# Tuning an antibody Fv against a nucleotidyltransferase domain protein

The target is a polymerase beta nucleotidyltransferase domain-containing protein from Campylobacterales: MSESTIIDTLKQIKERYHLPELYLFGSYAKHTNHAKSDIDVAVKLEKTDAFLLIRVMQEIQERLNVKVDLVQLRDRMNPYLKKTILEEGIRV

The starting antibody Fv is: VH: QVQLVQSGAEVKKPGASVKVSCKAFGYGSDIHRIHWVRQAPGQGLEWVGWIKPITGETNYAQKFQGRVTMTRDTSISTAYMELSRLRSDDTAVYYCARRTFSLSEGQFRAYWGQGTMVTVSS VL: DIQMTQSPSSVSASVGDRVTIACRASQSIDAFLNWYQQRPGKAPQLLIYAASSLVSGVPSRFSGSGSGTDFTLTINSLQPEDFATYYCQQMDGKPRTFGGGTKLEIK

The site includes a helical stretch of the target from P79 to E88, a hydrophobic patch at L24 and I90 near E3, the G26–Y28 loop, and strand residues F25, D40, D69 and V71. Antibody residues are marked HC (heavy chain) or LC (light chain) and numbered sequentially along each chain; unmarked residues belong to the target. All structures and binding changes are computed, with none measured at the bench.

## 1. What does HC F108V do in CDR-H3?

Prediction: The mutation is neutral in silico, and the starting design remains the current lead. Phenylalanine lies against Y80 and T84, whereas the smaller valine reaches only Y80. The T84 contact appears dispensable here.

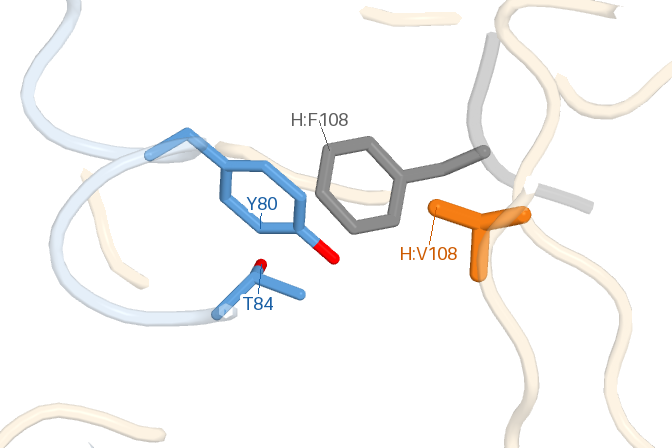
HC F108V near Y80 and T84, with the old side chain gray, the new one orange and target residues blue. In every panel, a dashed line is a polar contact in that particular model; the text counts only contacts that most of the models share.

## 2. How do HC I31H and LC Y49E fare together?

Prediction: The pair is disfavored by the calculation. In the current lead, HC I31 in CDR-H1 covers L24 and I90, and framework residue LC Y49 rests against Y80. More polar replacements may suit these surfaces poorly, but the mutant cannot be placed reliably, so its contacts are unknown.

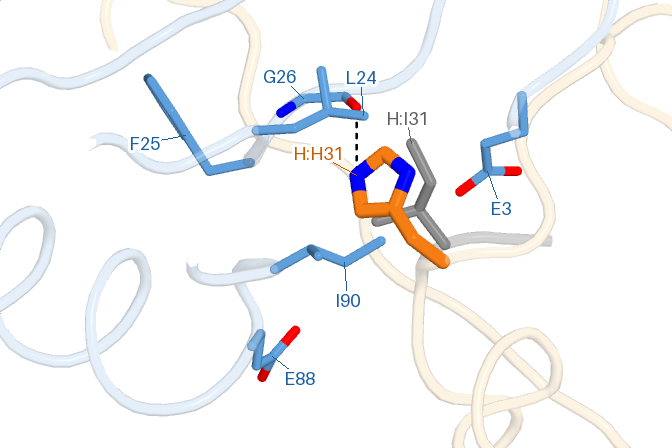
HC I31H with target residues E3, L24, G26 and I90.

## 3. What if LC D92N removes a charge from CDR-L3?

Prediction: The mutant ranks about level with the current lead and is not kept. Asparagine retains the backbone hydrogen bond to K83 but gives up aspartate's salt bridge, suggesting that this charge pair adds little.

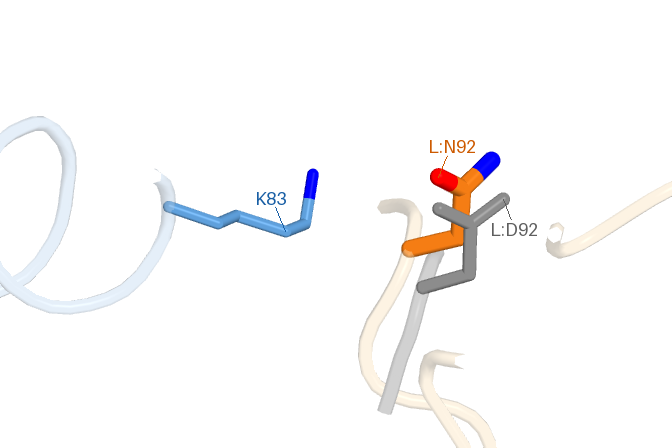
LC D92N beside target K83.

## 4. What follows from HC I31T with LC A50M?

Prediction: This mutant ranks worse. No dependable binding geometry emerges to explain why. Threonine offers less nonpolar surface where isoleucine meets L24 and I90, and methionine might crowd Y80, which LC A50 already touches from CDR-L2. Either could be responsible.

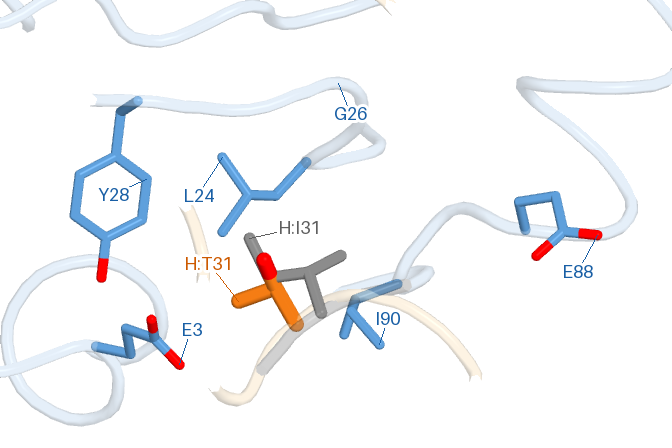
HC I31T with target residues E3, L24, Y28 and I90.

## 5. How does CDR-H3 respond to HC L103H?

Prediction: The change is predicted to be neutral, so leucine stays. Histidine keeps contact with F25, V71 and D69, along with the backbone hydrogen bond to D40. It trades packing against D40 for L81 and hydrogen-bonds to D69. Meanwhile HC F101 loses its backbone bond to S27, so gains and losses may cancel.

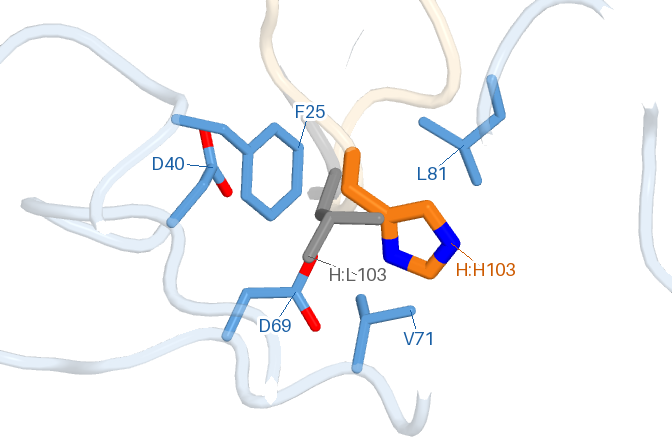
HC L103H among F25, D40, D69, V71 and L81.

## 6. What does HC K52L do in CDR-H2?

Prediction: The mutant outperforms in silico and becomes the current lead. Lysine's hydrogen bond to the E87 backbone gives way to leucine resting on I90. Burying nonpolar surface there plausibly outweighs that bond and those lost between CDR-H1 and E3, E87 and E88. HC D30 also now sits near the like-charged E3.

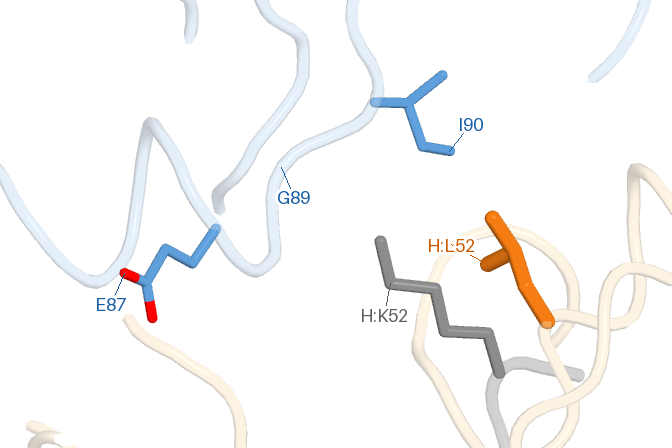
HC K52L near E87, G89 and I90.

## 7. What happens when HC I31L joins LC M91W?

Prediction: The calculation favors the pair, and both are carried forward. Leucine keeps isoleucine's contacts with E3, L24 and I90 and extends to I7 and Y28. In CDR-L3, methionine meets only Y80, while tryptophan's broad ring spans Y80, K83 and T84. Fuller packing probably helps, though the contributions cannot be separated.

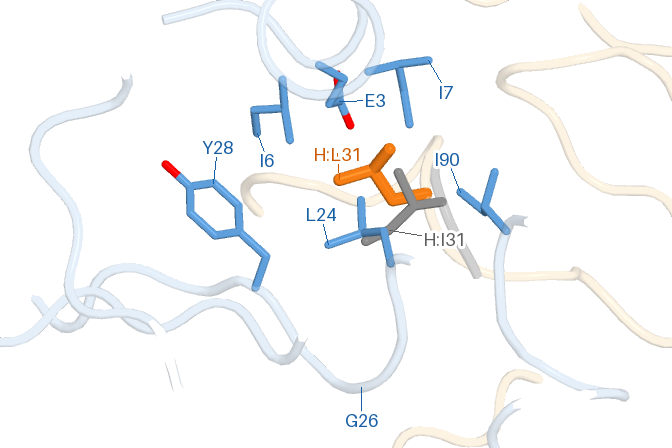
HC I31L among E3, I7, L24, Y28 and I90.

## 8. How does HC L52F compare?

Prediction: It ranks far worse than the current lead. Phenylalanine still touches I90, but HC L31 loses I7, and hydrogen bonds from HC S29 to E3 and HC R33 to G89 disappear. Despite some new contacts nearby, the bulkier ring seems to unsettle CDR-H1.

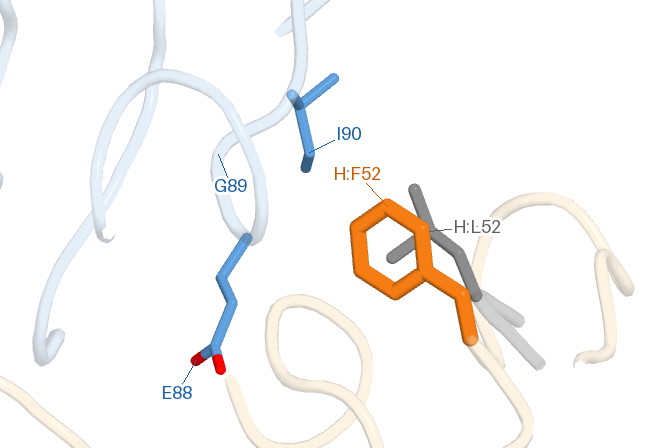
HC L52F near E88, G89 and I90.

## 9. What about HC I54K with HC L103H?

Prediction: The combination is strongly disfavored by the calculation. In CDR-H2, isoleucine's packing against E3 and S4 is replaced by a lysine hydrogen bond to S4. Histidine adds contacts with F25, D69 and V71. Since HC L103H alone is neutral, lysine is the likelier cause, although that comparison uses an earlier lead.

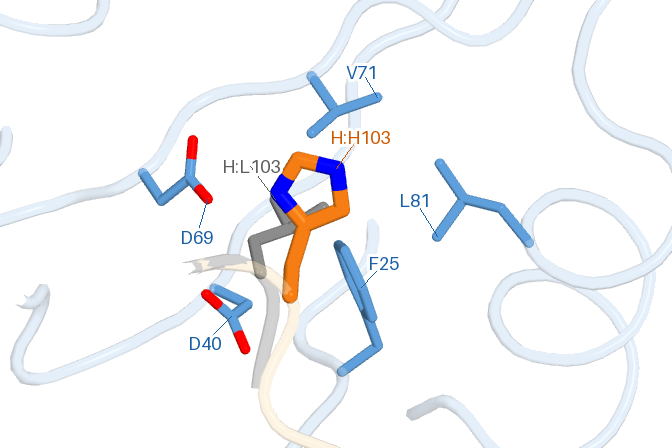
HC L103H with target residues F25, D40, D69, V71 and L81.

## 10. What does LC A31F change in CDR-L1?

Prediction: The ranking hardly moves, and the current lead stands. Alanine only grazes Y80, while phenylalanine lies against both P79 and Y80. Added contact here brings no evident gain in predicted binding.

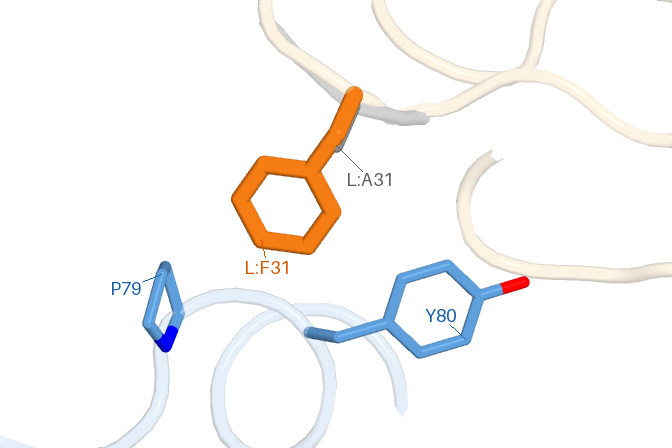
LC A31F beside P79 and Y80.

## 11. How do HC D30R and HC L52V fare together?

Prediction: They are predicted to be strongly deleterious. Arginine turns a like-charge encounter with E3 into a salt bridge, but the shorter valine loses I90 and finds no lasting partner. HC L31 also loses I7. The lost packing may dominate, though arginine could carry its own cost.

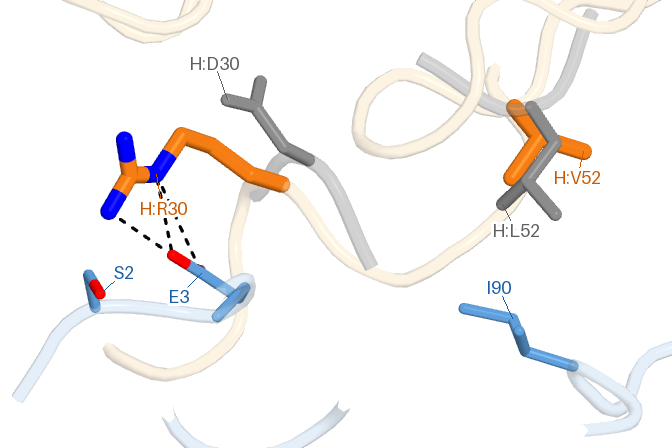
HC D30R and HC L52V with S2, E3 and I90.

## 12. What results from HC I54Y with LC D92T?

Prediction: The mutant performs much like the current lead in silico and is set aside. Tyrosine adds I7 to isoleucine's contacts with E3 and S4, while threonine loses the backbone hydrogen bond to K83 and only brushes that residue. The effects may be small or may offset each other.

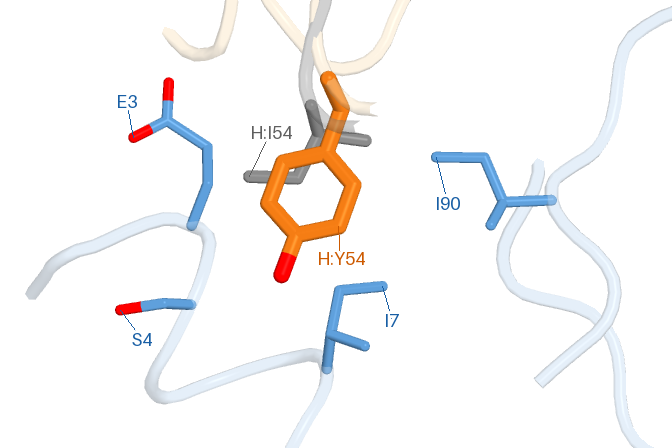
HC I54Y near E3, S4, I7 and I90.

## 13. What if HC L31N accompanies LC F32Y?

Prediction: This pair underperforms by a wide margin in silico. Asparagine hydrogen-bonds to E3 and the G26 backbone but gives up leucine's contacts with I7, Y28 and I90. Tyrosine keeps Y80 and K83, exchanging packing against P79 for a bond to its backbone. Uncovering the hydrophobic patch is a plausible cause, though neither mutation is tested alone.

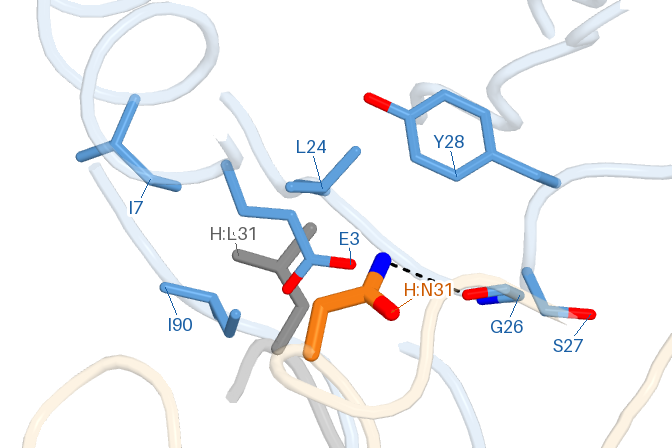
HC L31N among E3, I7, L24, G26, Y28 and I90.

## 14. How does HC R33K with HC L103P compare?

Prediction: The mutant ranks worse. Arginine lies against E88 and bonds to the backbone of E88 and G89; lysine bonds only to that of E87. Proline stays against D40 and L81 and adds F25, but the backbone bond to D40 is lost, consistent with its missing amide hydrogen. Either loss could matter.

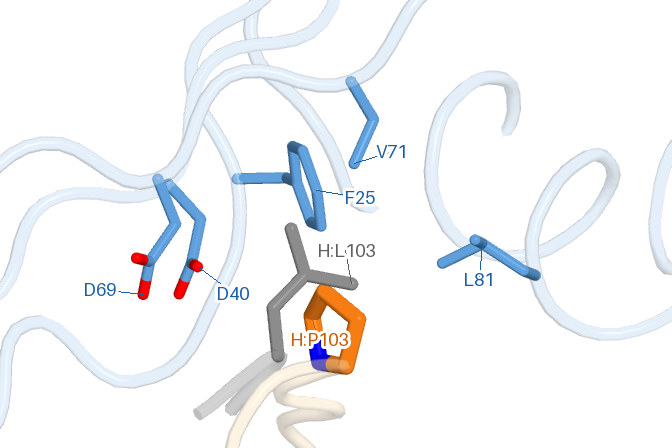
HC L103P near F25, D40, D69, V71 and L81.

## 15. What does HC D30N do in CDR-H1?

Prediction: It is predicted to be beneficial and gives the new current lead. Aspartate places a negative charge beside E3. Asparagine, similar in size but uncharged, keeps the packing and adds side-chain and backbone hydrogen bonds to E3, apparently replacing repulsion with attraction.

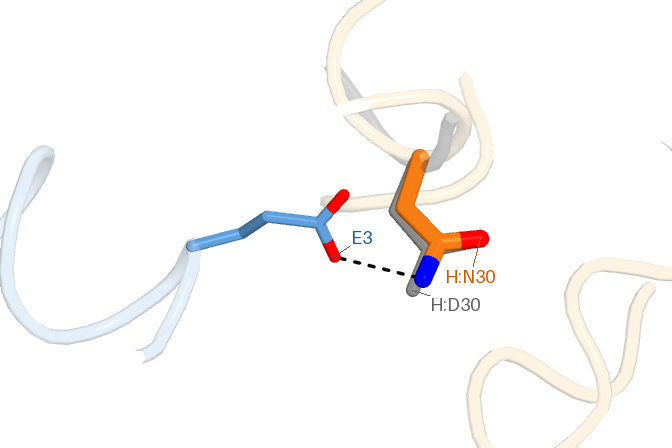
HC D30N beside target E3.

## 16. What is the effect of HC H32Q?

Prediction: The calculation shows no clear preference, so histidine stays. Histidine only skims the G26–Y28 loop, whereas glutamine bonds to the backbone of G26 and S27 and leans on Y28. The contacts do not explain the lack of gain.

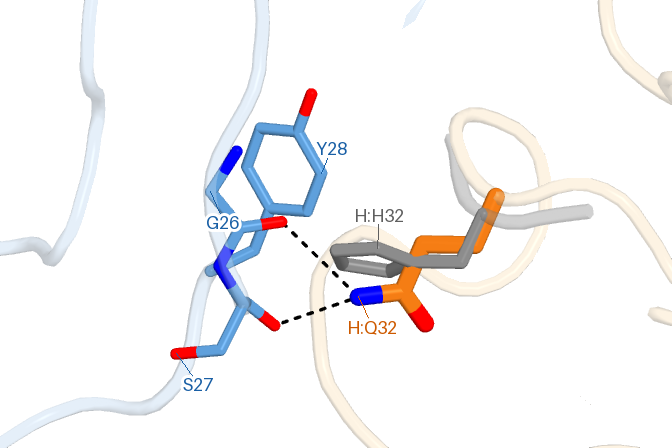
HC H32Q alongside G26, S27 and Y28.

## 17. What happens with HC R99Y and HC E105N in CDR-H3?

Prediction: The mutant ranks better, and both mutations are kept. Arginine's salt bridge to E88 and hydrogen bond to Y80 give way to tyrosine lying against E88, which gains a hydrogen bond from HC H35. Glutamate's faint contact with K36 disappears with asparagine. A better fit around E88 may be responsible, but neither mutation is isolated.

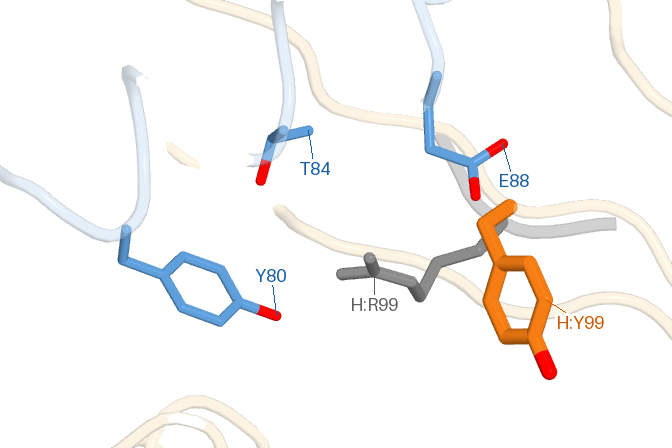
HC R99Y near Y80, T84 and E88.

## Which design ranks highest overall?

The best design carries HC D30N, I31L, K52L, R99Y and E105N on its heavy chain, plus LC M91W. It ranks far better than the start and has a confidently modelled interface.

Its sequence is: VH: QVQLVQSGAEVKKPGASVKVSCKAFGYGSNLHRIHWVRQAPGQGLEWVGWILPITGETNYAQKFQGRVTMTRDTSISTAYMELSRLRSDDTAVYYCARYTFSLSNGQFRAYWGQGTMVTVSS VL: DIQMTQSPSSVSASVGDRVTIACRASQSIDAFLNWYQQRPGKAPQLLIYAASSLVSGVPSRFSGSGSGTDFTLTINSLQPEDFATYYCQQWDGKPRTFGGGTKLEIK

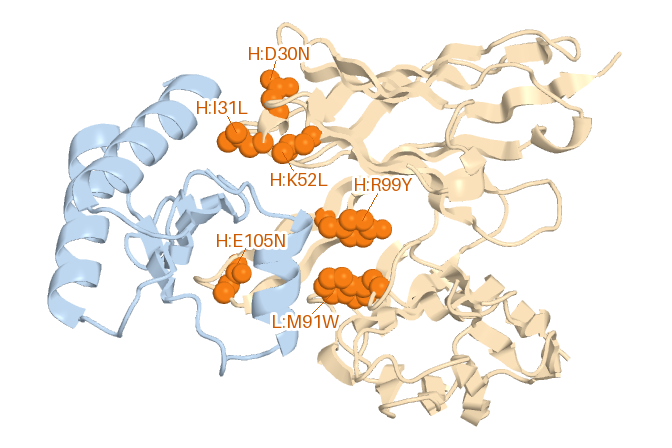
The final complex, with the target pale blue, the antibody pale orange and side chains that differ from the start as orange spheres.

## What does this target want from a binder?

The predictions favor well-fitted nonpolar side chains over I7, L24 and I90, with leucine at both HC 31 and HC 52. Beside E3, they favor an uncharged hydrogen-bonding residue, asparagine, at HC 30.

Along the P79–E88 helix, the best model relies on aromatics: LC F32, LC Y49, LC W91, HC Y99 and HC F108, the last of which tolerates valine in the starting design. HC R33, HC H35 and LC R96 supply polar partners for E87–G89, while HC L103 covers the strands and bonds to D40 through its backbone.

The calculations argue against phenylalanine at HC 52. Less certainly, because the evidence comes from paired mutations, they also discourage valine there, polar residues at HC 31, lysine at HC 54, and lysine at HC 33 combined with proline at HC 103. Salt bridges are a poor guide here: predicted binding can hold or improve when one is lost, and fall when one is gained.